Client: The target is a bacterial SET domain-containing protein.

Target sequence: MKKANIQPFFIIRSSSHGLGVFAIKDIKKGHVLFKMTGLIKEAPTRTSVQVGKHKHIEDRLAGFVNHSCHPTARIAKRAKSLISLRDVHKGDEVTFNYNKNEDKLAAPFKCDCCNKTICGRRNRRRQ

Starting minibinder sequence: QEEEETEEEEDARVDANLREEAEEVLRLMDENPGILESFAASNPGPLSDPDRMRDELRRAIASGGILEMEGNIQQIIFMFKEEYDRVIAEQ

Computed backbone of the complex, before any changes:
Amino acid sequence: MKKANIQPFFIIRSSSHGLGVFAIKDIKKGHVLFKMTGLIKEAPTRTSVQVGKHKHIEDRLAGFVNHSCHPTARIAKRAKSLISLRDVHKGDEVTFNYNKNEDKLAAPFKCDCCNKTICGRRNRRRQ
Amino acid sequence: QEEEETEEEEDARVDANLREEAEEVLRLMDENPGILESFAASNPGPLSDPDRMRDELRRAIASGGILEMEGNIQQIIFMFKEEYDRVIAEQ
Repeated sequence: MKKANIQPFFIIRSSSHGLGVFAIKDIKKGHVLFKMTGLIKEAPTRTSVQVGKHKHIEDRLAGFVNHSCHPTARIAKRAKSLISLRDVHKGDEVTFNYNKNEDKLAAPFKCDCCNKTICGRRNRRRQ
Repeated sequence: QEEEETEEEEDARVDANLREEAEEVLRLMDENPGILESFAASNPGPLSDPDRMRDELRRAIASGGILEMEGNIQQIIFMFKEEYDRVIAEQ
């Protein structure tokens, strides 16, 4: 069973759009949710999170964090961490705004809540 | 004129919150050597040693930047507090 390491306060479970990351404990606004670890690649993938210019991290948990236009979290890029933007309660979904964080998404899609195209900043049409 | 908090200012506040949590955990470890010993023993590698775990936390507090530190220090902070709360609730 689990003997050695203490688990993060998050689980992966079903959401309306496949899988998502959900809190199993309360976490106050302005706190670290979790720190990402894993391989850093130069280009985005479907599961990567951008942590710098041409730096995209493949973290086992963060790859399941969904987009929201009204997110619970943001990415602190130098820290490679997700930070709460508001109080997160047990059962709340962890989300961040892909259009704010990502220069370009590997797999763009249309957001059901606002009809915005979620493609990252650099895939927008002419400004 | 109103001033919005920058990402840098937000990160500094997050780091301060982490530091406060780390300081509390270190104090709890010092006050509860039995809990620390049991907690450390459940960890693989060098952090199975309670003295090493406390030293790692001291270095993090002194660093001036826990938020950007690599490794498991944040996990130790959170998980020790959980273990402490669990043990105390059973008393």

All structures and binding effects here are computed predictions, not experimental measurements.

What does E10R/E21I do to the binder?

Consultant: The modelled interface deteriorates sharply. Binder E10 forms a salt bridge with target R74, and binder E21 hydrogen-bonds to target H31. The mutant cannot be placed reliably. Arginine facing arginine plausibly causes repulsion, though the lost hydrogen bond may matter too. The starting design stays.

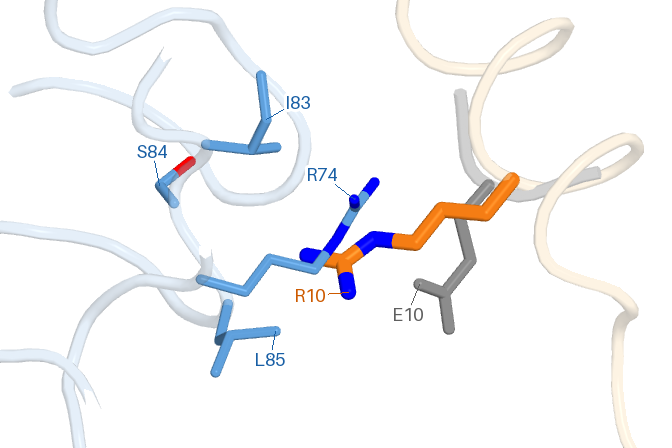
E10R overlaid on the earlier pose near target R74 and I83, with the old side chain gray, the new one orange and target residues blue. Throughout, dashed lines are the polar contacts of just the one model drawn; the description keeps to bonds found in a majority of the models.

Client: What about E10K/Q74S?

Consultant: It is predicted to diminish binding. Binder K10 touches target R74 but cannot form a salt bridge with it, while binder S74 keeps glutamine's contact with target V32. Binder F78 gains target I27, but binder N17 and L18 lose their hold on target G30, H31 and V32.

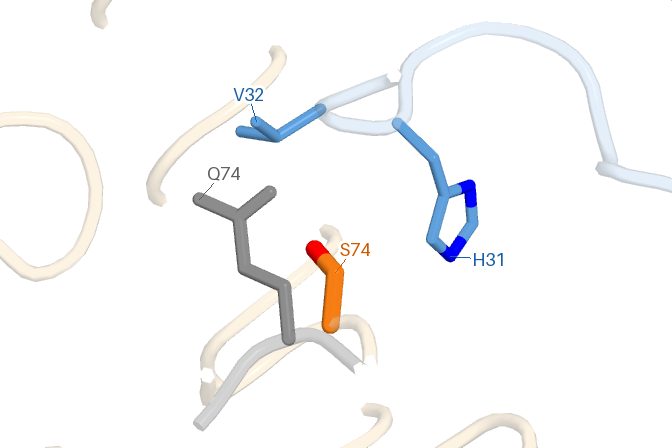
Q74S near target H31 and V32, with the old binder overlaid on the new pose.

Client: How does N17Q/L67A fare?

Consultant: Predicted binding drops steeply, with no dependable pose. Binder N17 normally hydrogen-bonds to the backbone of target G30 and rests against H31, while binder loop residue L67 meets target A79 and K35. Glutamine may be too long for that hydrogen bond, and alanine too small to fill leucine's space.

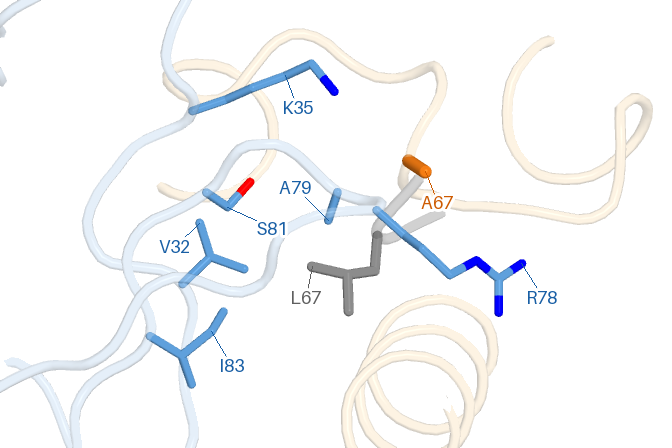
L67A among target V32, K35, A79 and I83.

Client: And N17G/G71L?

Consultant: The modelled interface deteriorates. Glycine has no side chain to replace binder N17's contacts with target G30 and H31, and neighboring binder L18 loses target V32. In the binder's loop, G71 only grazes target K35, and the larger leucine finds no lasting contact.

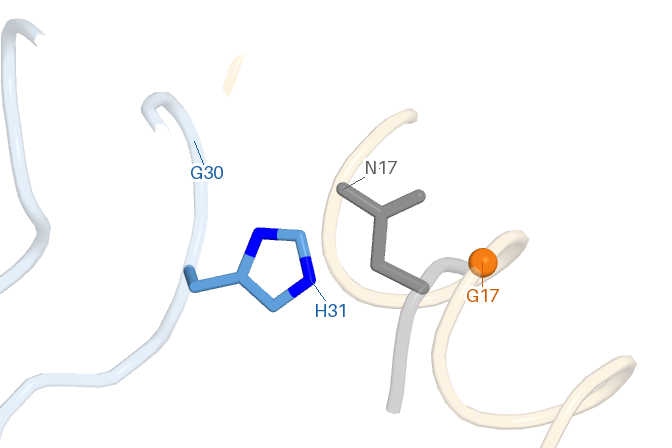
N17G beside target G30 and H31.

Client: What happens with N17E/M79E?

Consultant: This design is predicted to diminish binding greatly, and its placement is uncertain. Charged glutamate cannot donate binder N17's hydrogen bond to target G30. It also puts a charge where binder M79 lies against the nonpolar target P8 and F9. Either mutation could be responsible.

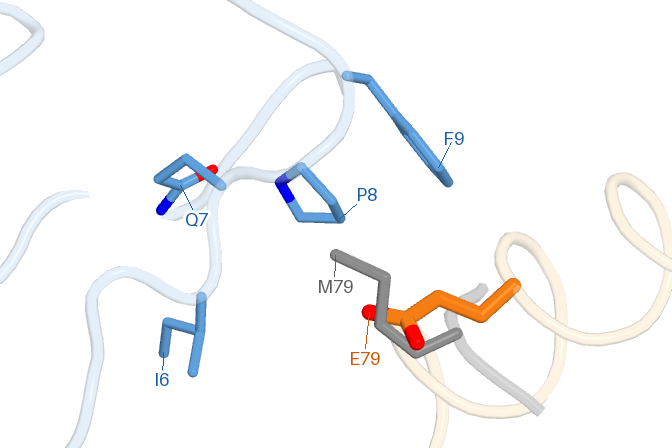
M79E near target I6, P8 and F9.

Client: What comes of L67I/E82T?

Consultant: A large deterioration of the modelled interface. Binder I67 still touches target A79, but its backbone hydrogen bond to target K35 is gone, and binder E68 leaves A79. Isoleucine's branching near the backbone may disturb the loop. Binder T82 stays against target F9, trading a salt bridge with target K25 for a hydrogen bond.

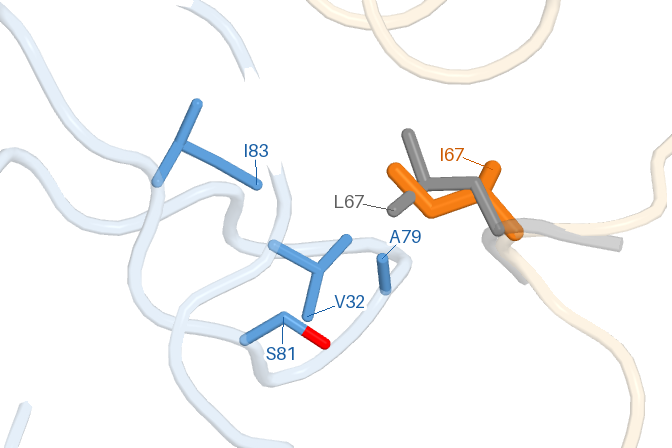
L67I beside target V32, A79 and I83.

Client: How about E10V/D11M?

Consultant: Binding is predicted to diminish. Both binder acids give up their salt bridges with target R74. Valine instead lies against target R74 and I83, and methionine against target R78. Binder E5 and E7 gain contacts, but these apparently do not make up for the lost charge pairing.

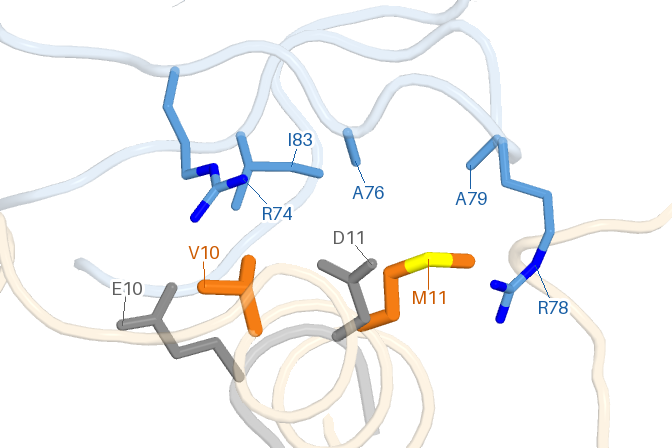
E10V/D11M near target R74, R78 and I83.

Client: What does Q75N/F78E do?

Consultant: Here the modelled interface deteriorates. Binder position 75 only skims the target with either residue. Binder F78 sits against target F9 and V32; glutamate keeps F9 and pairs with target K25, but loses V32. The binder shifts, and its N17 and L18 disengage, suggesting that the new salt bridge is a poor substitute for the ring. The starting sequence remains the best design so far.

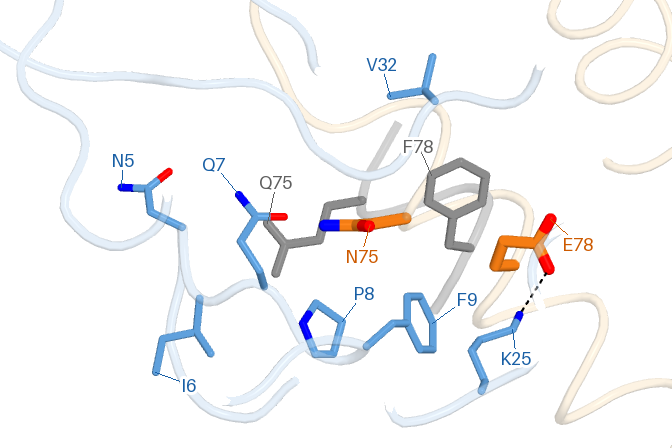
Q75N/F78E near target I6, F9, K25 and V32.

Client: And E7I/M79Q?

Consultant: The modelled interface improves, making this the best design so far, and both mutations carry forward. Binder position 7 loses its salt bridge and now just brushes target R74. Binder Q79 keeps target P8 but loses F9, while binder Q74 gains target K35. These contacts do not readily explain the gain, and neither mutation can be credited alone.

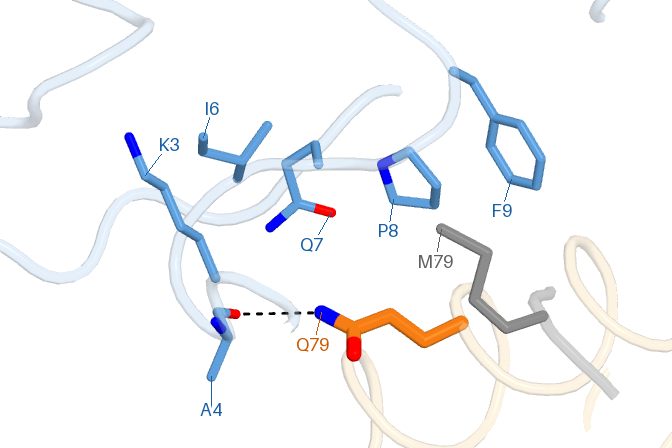
M79Q near target A4, I6, P8 and F9.

Client: From there, what does L67E/F78Y do?

Consultant: It is predicted to diminish binding severely. Binder E67 keeps target A79 and forms a salt bridge with target R78, but binder E68 loses both of those partners. Binder Y78 touches target F9 and K25, giving up phenylalanine's contacts with P8 and V32. The binder moves, bringing its I66 against target V32 and A79. Added polarity may suit neither nonpolar site.

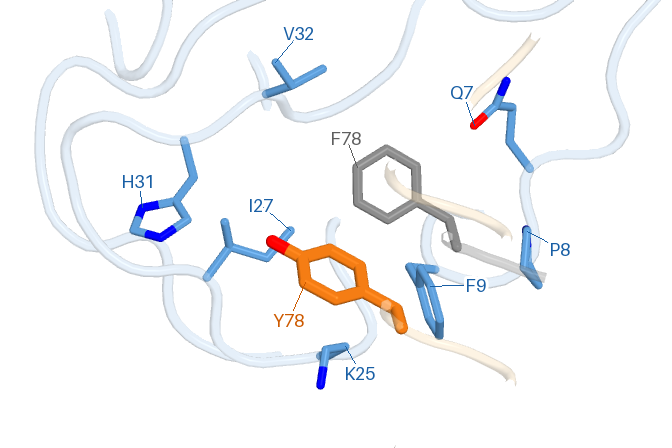
F78Y among target P8, F9, K25 and V32.

Client: What about E70Q/E82L?

Consultant: The modelled interface deteriorates greatly. Neutral glutamine removes binder E70's salt bridge with target K80. Binder L82 touches target P8 and F9, just as glutamate does in the best design so far, and binder E21 regains a hydrogen bond to target H31. The lost charge pair is the likeliest cause, though it is not isolated.

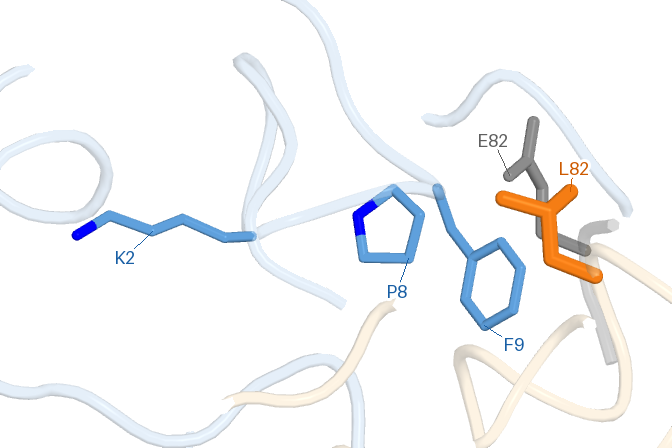
E82L beside target K2, P8 and F9.

Client: How does L67E/E68A turn out?

Consultant: Predicted binding falls a long way. Binder E67 leaves target A79 and takes over the salt bridge with target R78, while binder A68 makes no stable contact. In the altered pose, binder E70 loses target K80, binder F78 loses target V32, and binder E82 loses target P8, despite gains at binder I66 and Q74. Moving the acid along the loop seems to pull the interface out of register.

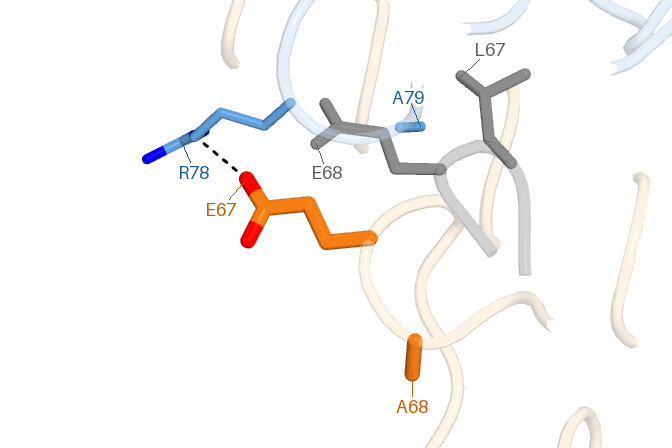
L67E/E68A near target R78 and A79, with the old binder overlaid on the new pose.

Client: And I7V/E21D?

Consultant: That pair is predicted to diminish binding. Both binder side chains get shorter, with position 7 only grazing target R74 and position 21 only grazing target H31, before and after. Farther away, binder Q74 loses target K35 and binder E82 loses target P8, so the effect may be indirect.

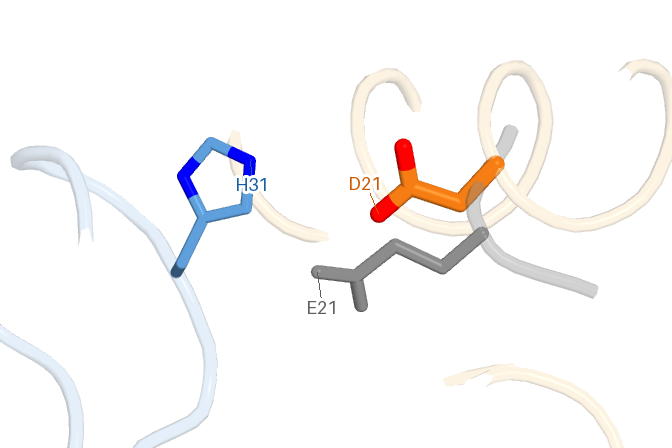
E21D beside target H31.

Client: What is the effect of L18V/L67N?

Consultant: The modelled interface deteriorates badly, leaving no trustworthy pose. Binder L18 has only a marginal contact with target V32 beforehand, whereas binder L67 rests on target A79. A small polar asparagine probably cannot replace that leucine, although valine may contribute to the loss. The E7I/M79Q design remains the base.

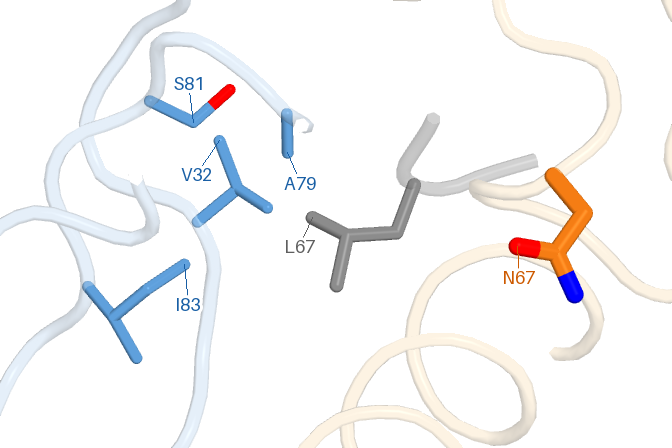
L67N overlaid on the earlier pose near target V32, A79 and I83.

Client: What happens with Q74I/E82H?

Consultant: It is predicted to boost binding, and both mutations join E7I/M79Q in the best design so far. The partners are unchanged: binder I74 meets target K35, and binder H82 meets target P8 and F9. Binder I7 also settles against target R74. Isoleucine may suit lysine's hydrocarbon stem, and histidine the neighboring rings, but their contributions cannot be separated.

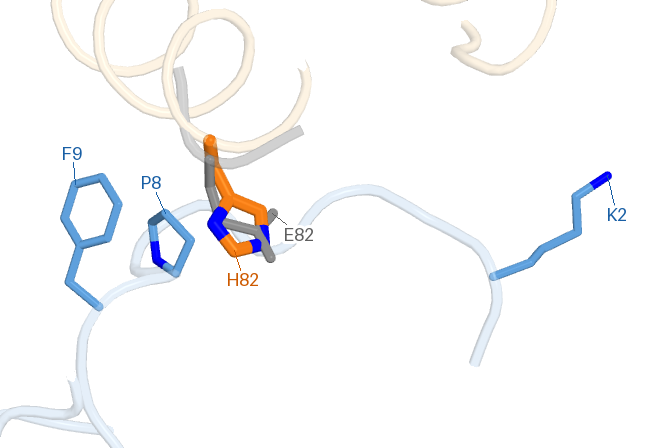
E82H beside target K2, P8 and F9.

Client: On that design, what does I7V/E21M do?

Consultant: Predicted binding diminishes sharply. The shorter binder V7 retains only a glancing contact with target R74, and binder M21, like glutamate, hardly reaches target H31. Such small contact changes do not account for so large a loss.

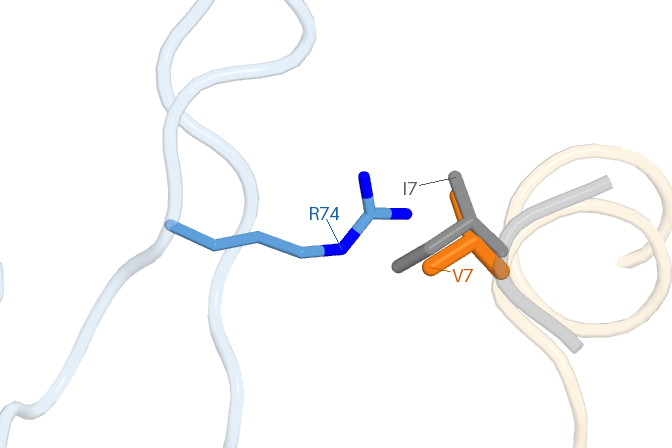
I7V beside target R74.

Client: How about E10T/Q79K?

Consultant: The modelled interface deteriorates substantially. Threonine removes binder E10's salt bridge with target R74. In the best design so far, binder Q79 lies along target A4, N5 and I6 and hydrogen-bonds to the N5 backbone; lysine keeps only I6. Binder L18, E70 and Q75 also lose contacts, so the disruption is widespread.

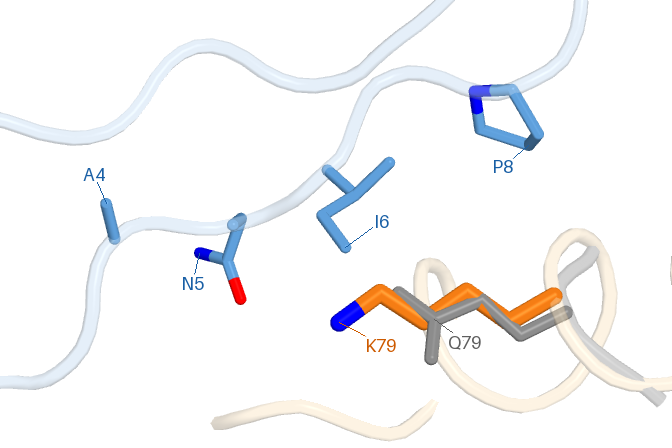
Q79K near target A4, N5, I6 and P8.

Client: And N17E/Q79M?

Consultant: Binding is predicted to diminish greatly, and no reliable pose emerges. Each mutation removes a binder amide that hydrogen-bonds to the target backbone, at G30 and N5 respectively. Methionine is compatible with a defined pose in the starting design, which casts more suspicion on N17E without settling the matter.

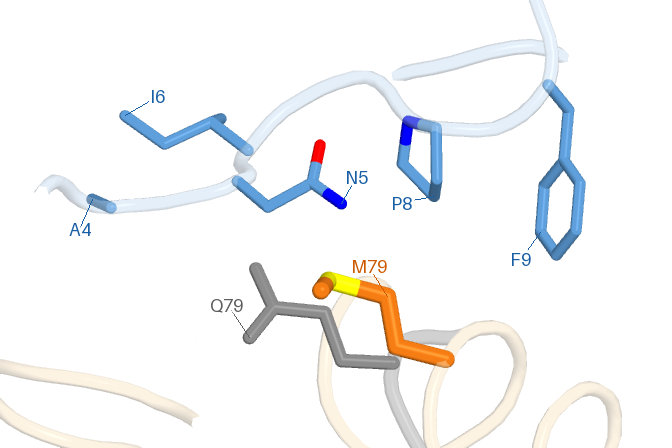
Q79M near target N5, I6, P8 and F9.

Client: What does E10I/L18Y give?

Consultant: A severe deterioration of the modelled interface, with the binder's position unresolved. Isoleucine cannot reproduce binder E10's salt bridge with target R74, and tyrosine may be too bulky where binder L18 meets target V32. Neither mutation is kept.

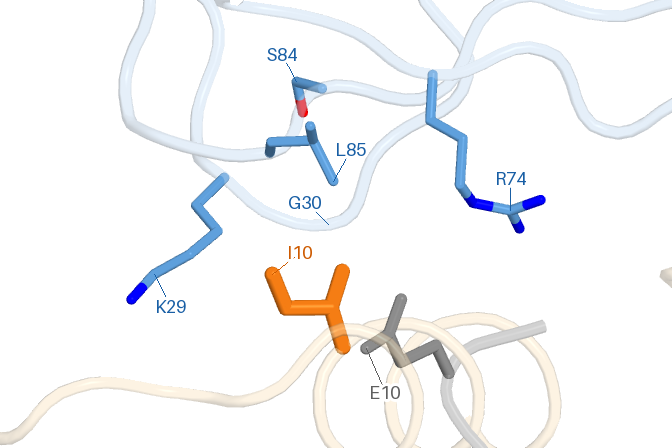
E10I near target K29, G30 and R74.

Client: Which design is best overall?

Consultant: The one carrying E7I/Q74I/M79Q/E82H. It is predicted to bind far better than the starting design, and its interface is modelled with confidence.

Final sequence: QEEEETIEEEDARVDANLREEAEEVLRLMDENPGILESFAASNPGPLSDPDRMRDELRRAIASGGILEMEGNIIQIIFQFKHEYDRVIAEQ

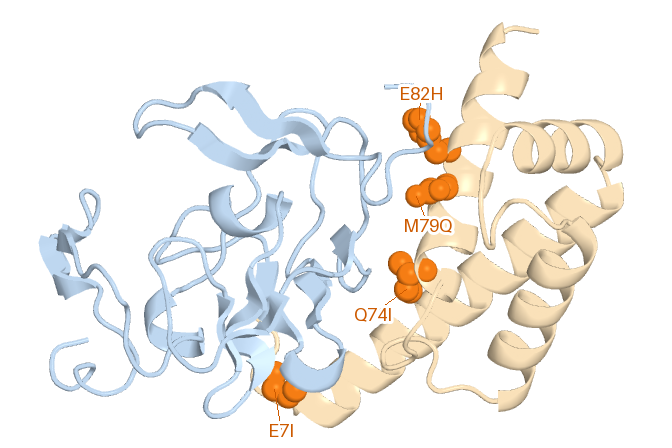
The final complex, with the target pale blue, the binder pale orange and the side chains of E7I/Q74I/M79Q/E82H as orange spheres.

Client: What does this target want from a binder?

Consultant: The mutations come in pairs, so preferences at single positions are inferences. On the binder's first helix, the predictions favor acids at 10 and 11 facing target R74, with isoleucine at 7 alongside. They also favor asparagine at 17 for the backbone of target G30, flanked by nonpolar binder V14 and L18 against target I83 and V32.

In the binder's loop, they favor leucine at 67 against target A79, with glutamates at 68 and 70 pairing with target R78 and K80. On the fourth helix, they favor phenylalanine at 78 against target P8, F9 and V32, isoleucine at 74 beside target K35, neutral glutamine at 79 for the backbone of target N5, and histidine at 82 against target P8 and F9.

The predictions argue against replacing binder E10, N17 or L67, even with close relatives at the latter two. Designs that replace binder E21, shorten I7, make F78 more polar or put a charge at 79 also fare worse, as do those that gain a salt bridge while displacing the existing nonpolar contacts.